# Designing a Minibinder for a DUF4188 Domain-Containing Protein

The target is a DUF4188 domain-containing protein from Actinomycetes, and the binder is a 69-residue minibinder. Every structure and every binding outcome below comes from computation; none was measured in a laboratory.

Target sequence: MADPQAVNMYRLTVAGPPGTRPEKGAVSGRHAADTDGDVTLFLIGLRLNRWRSIGAGLRVVRAMLRLLAGLHDDHESGYRGHRILFGPSPREVMVLQYWDGEDRLRAFATDPGHEHREAWRMFEQMARSGQGVGLWHEIYRVPPGGASSFYRDTPPIGLAAVAGLAPKPRGRRIRAHT

Starting binder sequence: MSKELYERVKEFLEIYAEGLEEAKKNNDEISKEEYSRYVAEFLMLIFGIKDPELRKEVRKLAKEVLEKR

## F42L

F42 sits in helix 2 of the binder, where its ring rests against the target's L58, V61 and F86. Would ordering F42L give a better binder than the starting design?

No, the prediction is a much worse binder, so the starting design remains the working design. The model gives no trustworthy placement for L42, so its contacts cannot be compared one by one. A likely reason is that leucine, smaller and without an aromatic ring, fills this greasy site less well.

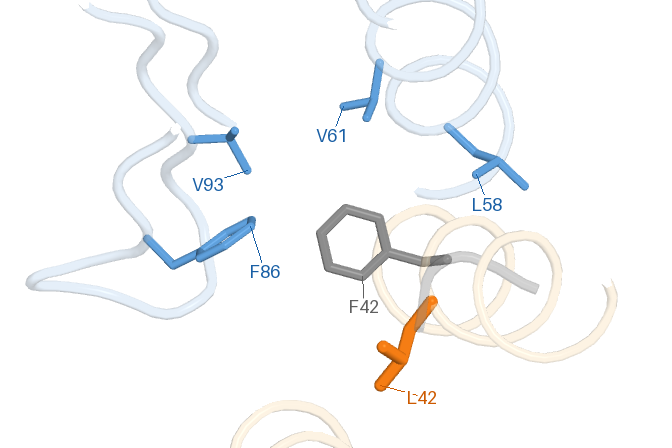
Close-up of F42L, with the variant laid onto the earlier design's pose and the target's L58, V61, F86 and V93 drawn; the old side chain is gray, the new one orange and the target's residues blue. In every panel, a dashed line is a polar contact in that particular model; the text follows the consensus of the predictions, so the two can differ.

## A23P and L45G

Two mutations arrive together. A23, in helix 1, lies against the target's W51; L45, in helix 2, covers V61, R62 and L65. Evaluate how replacing them with proline and glycine affects the binder compared with the working design.

The pair probably underperforms it, by a plain margin, and is not kept. Neither new residue is placed reliably in the model. Glycine has no side chain to cover V61 and L65, and proline fits poorly inside a helix, so either change could be harmful. The two were not tested apart, so the blame cannot be divided.

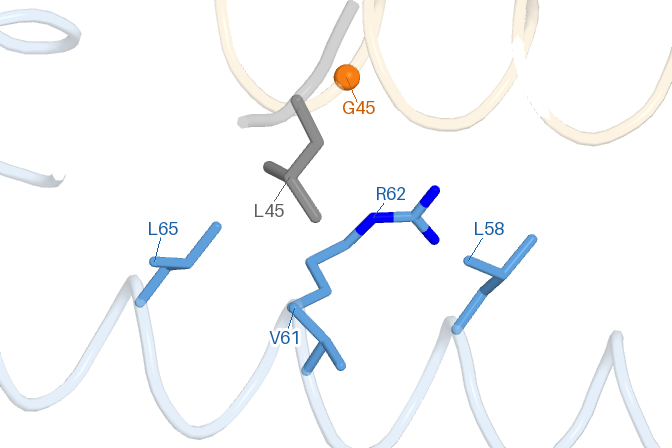
Close-up of L45G, with the target's L58, V61, R62 and L65 drawn.

## Y35F

Y35, in helix 2, touches the target's W51. The mutation removes only the hydroxyl group and keeps the ring. In what direction, if any, would Y35F move binding to the target?

Upward, and by a large predicted margin, so F35 joins the working design. The contact list hardly explains it: F35 touches W51 just as Y35 did. One possible reason is that a purely nonpolar ring is more at ease against tryptophan than one carrying a polar group.

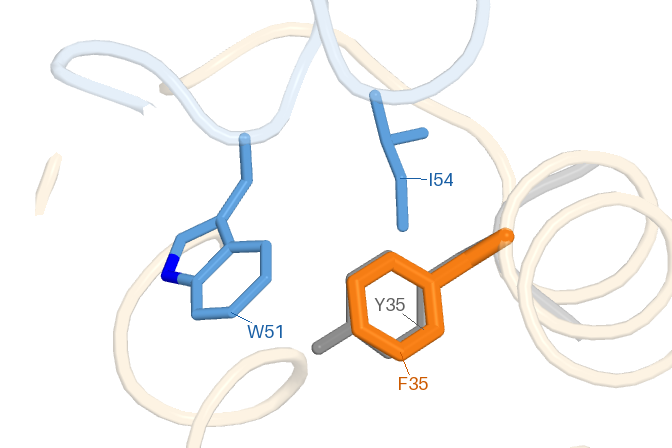
Close-up of Y35F, with the target's W51 and I54 drawn.

## I15L and I46F

I15, in helix 1, rests on the target's P90, while I46, in helix 2, rests on F86. The first mutation reshapes a greasy side chain, and the second swaps one for an aromatic ring. Is the pair likely to make the binder stickier toward the target?

Yes, the variant is predicted to be stickier, and both mutations are carried forward. L15 still meets P90. F46 keeps F86 and adds I84, while elsewhere Y16 now reaches F86 and F35 reaches I54. The larger ring at 46 may help by covering more nonpolar surface, but the test does not separate it from I15L.

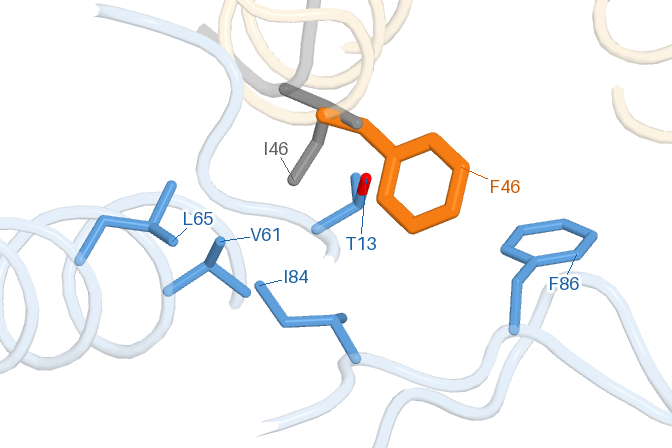
Close-up of I46F, with the target's T13, V61, L65, I84 and F86 drawn.

## Y38E

In the working design, Y38 of helix 2 lies over the target's I54, G55 and L58. Glutamate would put a negative charge there, with the target's arginines R59 and R62 close by. Where does the Y38E variant land relative to the working design?

Far below it, according to the prediction, and Y38 stays. E38 does form salt bridges with R59 and R62, but it keeps only G55 from the old contacts. The binder also shifts in its pose, and the binder's E41 loses its own salt bridge with R62. The likely lesson is that new charge pairs do not repay the loss of an aromatic ring over I54 and L58.

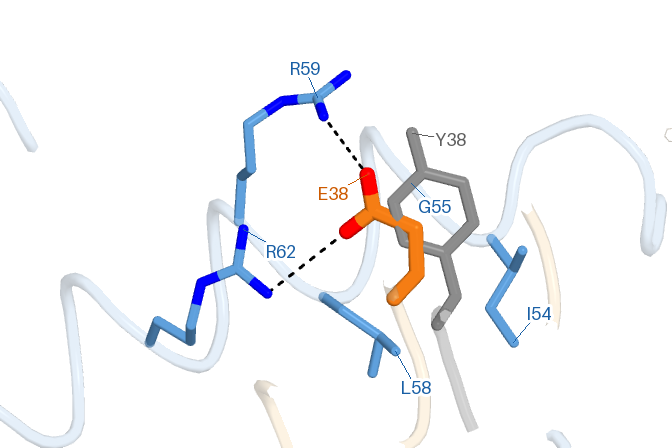
Close-up of Y38E, with the target's I54, G55, L58, R59 and R62 drawn.

## Y16T, A23I and K50Y

Y16, in helix 1, touches the target's W51, F86 and P90, and its side chain hydrogen-bonds to the backbone of P90. A23, also in helix 1, touches W51. K50 lies in a loop and has no lasting contact with the target. Does changing all three, to threonine, isoleucine and tyrosine, represent an improvement in binding?

No, the prediction is a regression, and a large one; the working design is unchanged. None of the three new side chains is placed with confidence. Threonine is much smaller than tyrosine and has no ring, so lost coverage at 16 is a reasonable suspect, though the other two mutations may contribute.

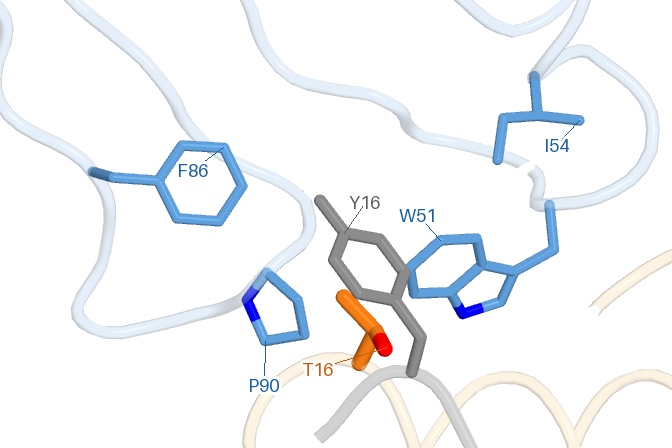
Close-up of Y16T, with the target's W51, I54, F86 and P90 drawn.

## F12W, E29Q and K50F

F12, in helix 1, sits against the target's F86. E29, in a loop, makes only marginal contact with R52, and K50 still has no lasting partner. Would ordering F12W, E29Q and K50F together give a better binder than the working design?

No, a far worse one is expected, and none of the three is kept. W12 still meets F86, Q29 remains marginal, and F50 finds the target's A6. Yet the pose shifts, Y16 loses F86 and F46 loses I84. Tryptophan's extra bulk may disturb a site already filled by phenylalanine, but the combination cannot prove it.

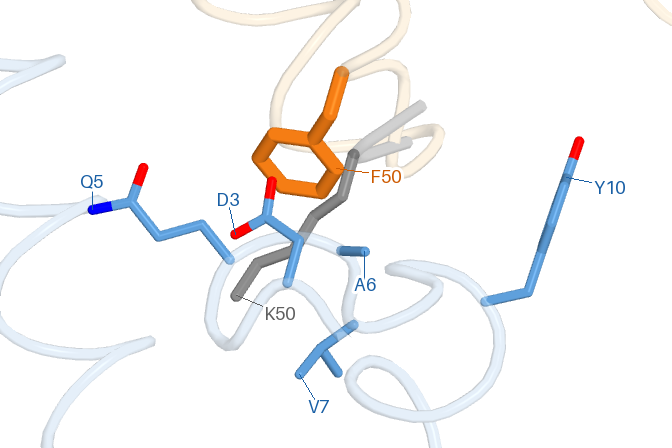
Close-up of K50F, with the target's D3, Q5, A6, V7 and Y10 drawn.

## F42L and F46I

Both mutations fall in helix 2. F42 touches the target's L58, V61, F86 and V93; F46 touches I84 and F86. Evaluate how exchanging both rings for smaller aliphatic side chains affects the binder compared with the working design.

It probably underperforms by a wide margin, and both phenylalanines stay. L42 keeps L58 and V61 but loses F86 and V93, and I46 keeps only F86. The pose moves, Y16 drops F86, and a new contact between the binder's L54 and the target's Q5 does not make up for it. F42L was also predicted to be harmful alone, so the loss of that ring probably matters here, while the share due to F46I remains open.

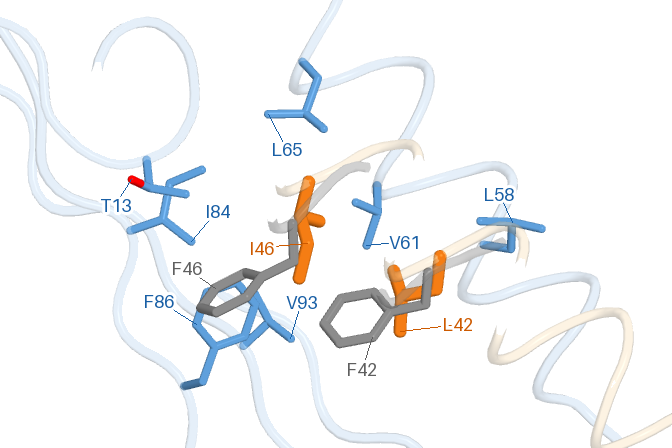
Close-up of F46I and F42L, with the target's T13, L58, V61, L65, I84, F86 and V93 drawn.

## F47Y

F47, in helix 2, has no lasting contact with the target in the working design. Tyrosine adds a hydroxyl group to the same ring. In what direction, if any, would F47Y move binding?

Downward, by a plain predicted margin, so F47 is retained. Y47 actually gains a contact, with the target's M9, so the contacts do not account for the loss. Perhaps the added polar group is poorly suited to nonpolar surroundings.

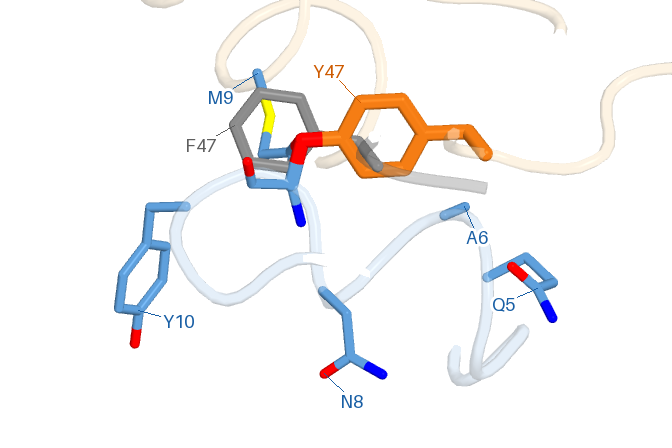
Close-up of F47Y, with the target's Q5, A6, N8, M9 and Y10 drawn.

## E22D and L45E

E22, in helix 1, forms a salt bridge with the target's R91. L45, in helix 2, covers R62 and L65. The first mutation shortens an acid; the second turns a greasy residue into one. Is the pair likely to make the binder stickier toward the target?

No, it is predicted to be less sticky, and the working design stands. On paper the polar gains look generous: D22 keeps R91 and adds a hydrogen bond to W51, E45 pairs with R62 and R66, and D28 pairs with R91. F46 also reaches L65. But Y16 loses W51, F86 and its hydrogen bond to the backbone of P90. That weakening around Y16 may outweigh the new charge pairs, though which mutation causes it is unknown.

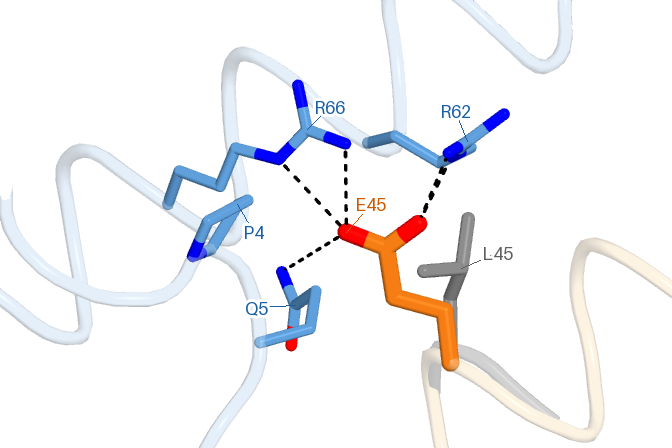
Close-up of L45E, with the old binder laid onto the new pose and the target's P4, Q5, R62 and R66 drawn.

## L5F

L5, near the start of helix 1, has no lasting contact with the target. Phenylalanine offers a larger greasy surface. Where does the L5F variant land relative to the working design?

Far below it, the prediction says, and L5 is kept. This happens even though F5 now touches the target's V7 and M9, and Y16 gains I54. The contacts do not explain the result; they show only that added contact is no guarantee of better predicted binding.

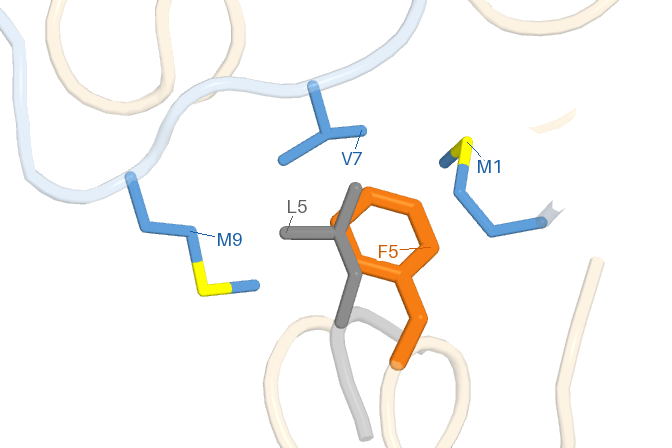
Close-up of L5F, with the target's M1, V7 and M9 drawn.

## L15F, G19A and F46I

L15, in helix 1, touches the target's P90. G19, one turn further along, makes a hydrogen bond to W51 through its own backbone. F46, in helix 2, covers I84 and F86. Does the triple variant, with a ring at 15, a methyl group at 19 and isoleucine back at 46, represent an improvement in binding?

Yes, an improvement is predicted, and all three mutations enter the working design. F15 now spans the target's R11, L12, F86, S89 and P90. A19 gives up the backbone hydrogen bond but rests on W51 and P90, and I46 touches V14 and F86. In the loop, D28 pairs with R91, E29 gains a backbone hydrogen bond to R52, and I30 meets W51. Y16 pays a price, keeping only P90. The broad new coverage by F15 is the most visible gain, but no single mutation can claim the credit.

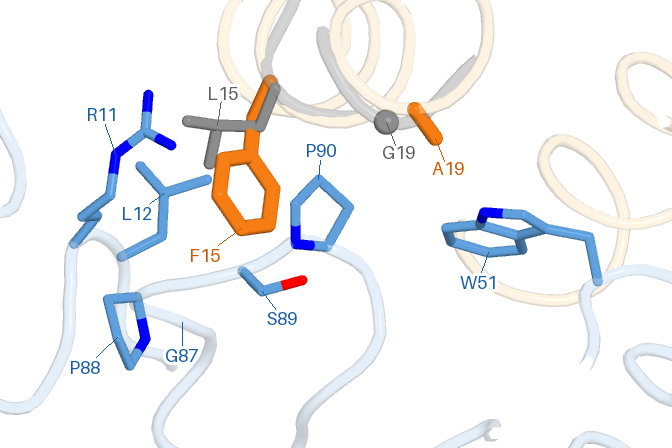
Close-up of L15F and G19A, with the old binder laid onto the new pose and the target's R11, L12, W51, G87, P88, S89 and P90 drawn.

## F15I, Y16F and F35T

F15 has the wide set of contacts just described, its helix 1 neighbor Y16 touches P90, and F35 in helix 2 touches W51 and I54. Would ordering F15I, Y16F and F35T together give a better binder than the working design?

No, the expected result is a much worse binder, and the three are set aside. I15 retains only P90, and T35 has no steady contact. F16 does regain W51 alongside P90, but the pose shifts and E22 loses its hydrogen bond to W51. Two aromatic rings have given way to smaller side chains, a plausible cause that the test cannot pin to one position.

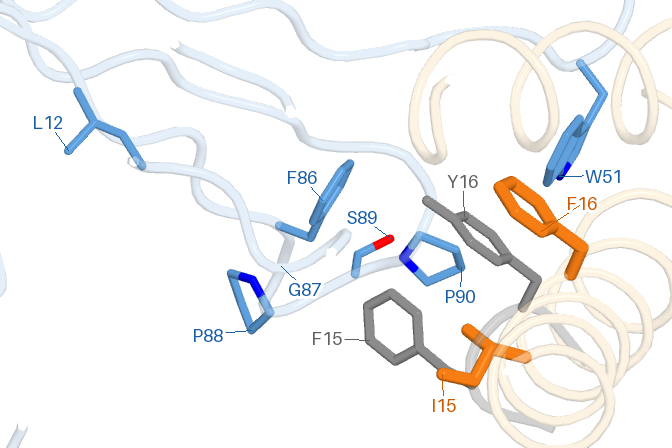
Close-up of F15I and Y16F, with the target's L12, W51, F86, G87, P88, S89 and P90 drawn.

## F12Y and A23D

F12 now touches the target's L12, V14 and F86, and A23 touches W51. One mutation adds a hydroxyl group in a greasy site, and the other adds a negative charge near R91. Evaluate how the pair affects the binder compared with the working design.

It probably underperforms, and badly, so neither is adopted. Y12 keeps only F86. D23 hydrogen-bonds to W51 and pairs with R91, but E22 loses exactly those two interactions, and D28 no longer touches R50 as the pose shifts. The new acid seems to replace its neighbor's role more than add to it.

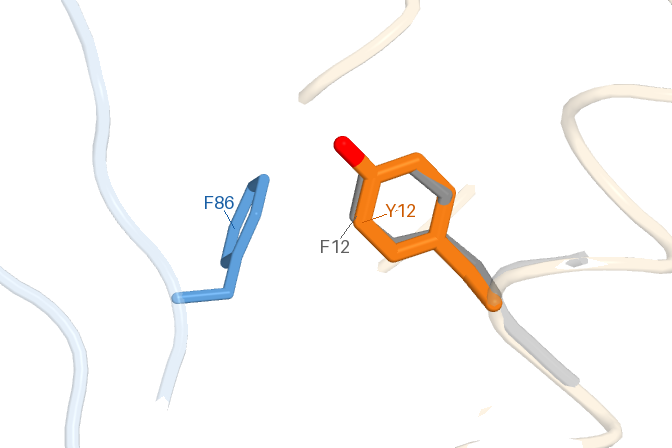
Close-up of F12Y, with the old binder laid onto the new pose and the target's F86 drawn.

## F12Y and E29K

F12Y returns with a different partner. F12 has the same three contacts as before, and E29 holds R52 through a backbone hydrogen bond. Lysine would reverse the charge at 29. In what direction, if any, would this pair move binding?

Downward, by a large predicted margin; the working design remains. Y12 again keeps only F86, and K29 has little more than a marginal contact with R52. The pose shifts, A23 loses W51, L45 loses V61 and I46 loses V14. A positive charge near the target's arginines is a likely handicap, but F12Y may be just as responsible.

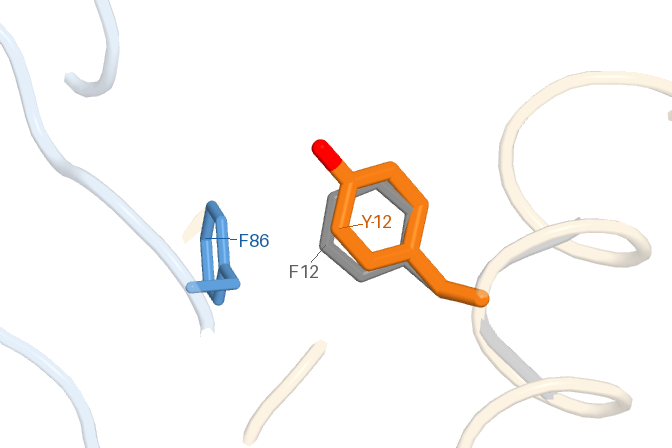
Close-up of F12Y, with the old binder laid onto the new pose and the target's F86 drawn.

## F12N and L45S

F12 covers the target's L12, V14 and F86, while L45 covers V61, R62 and L65. Both mutations put small polar side chains where greasy ones were. Is the pair likely to make the binder stickier toward the target?

No, it is likely to be far less sticky, and the working design is kept. N12 has only a faint contact with F86. S45 gains a hydrogen bond to R62 but gives up V61 and L65, and I46 loses V14 as the pose shifts. Lost nonpolar coverage is the likely reason, with the two positions' shares unresolved.

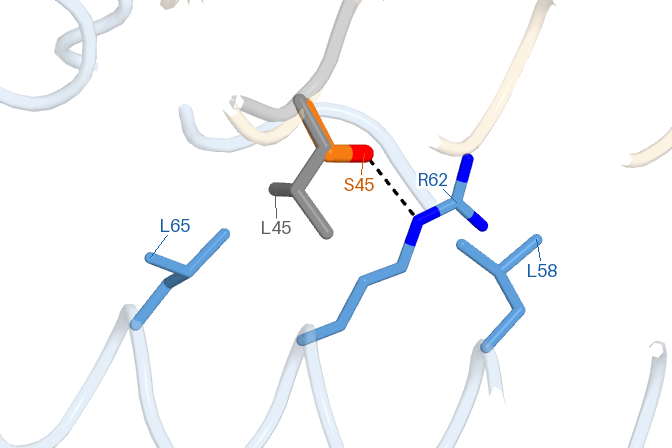
Close-up of L45S, with the old binder laid onto the new pose and the target's L58, R62 and L65 drawn.

## The best design

The best design is the one formed by adding L15F, G19A and F46I to the earlier gains. It differs from the start at three positions, with F15, A19 and F35; position 46 has returned to isoleucine. It is predicted to bind far better than the starting design.

Final binder sequence: MSKELYERVKEFLEFYAEALEEAKKNNDEISKEEFSRYVAEFLMLIFGIKDPELRKEVRKLAKEVLEKR

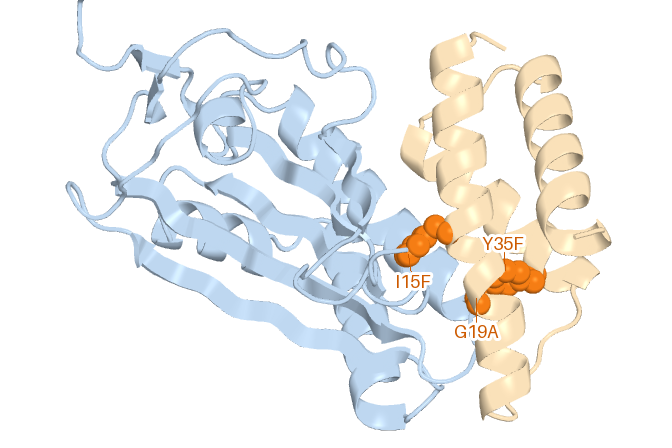
The whole final complex, with the target pale blue, the binder pale orange and the side chains that differ from the start shown as orange spheres.

## What this target wants from a binder

The predictions favor a broad greasy face built from both helices. The firmest lessons come from mutations tested alone. Position 42 wants phenylalanine over L58, V61 and F86, not leucine. Position 38 wants its tyrosine over I54, G55 and L58, not glutamate. Position 35 favors phenylalanine over tyrosine beside W51.

Other positions teach with less certainty, because their mutations came in company. At 12, tryptophan, tyrosine and asparagine all appeared in losing variants, so phenylalanine against L12, V14 and F86 looks the safest choice. At 45, glycine, glutamate and serine all did too, which favors leucine over V61, R62 and L65. Phenylalanine at 15 and alanine at 19 belong to the best design, near P90 and W51. Position 46 accepts either isoleucine or phenylalanine, depending on its surroundings.

Charge belongs around this greasy face. In the best design, E18 pairs with R11, while E22 and D28 pair with R91. Acids fit a target edge rich in arginine, but the predictions advise against buying such pairs with a greasy contact, as Y38E shows most clearly. Nor is extra contact enough: L5F and F47Y both gained some and were still predicted to be worse. The safest course is to keep the greasy core intact, keep the acids beside it, and be wary of polar groups placed within it.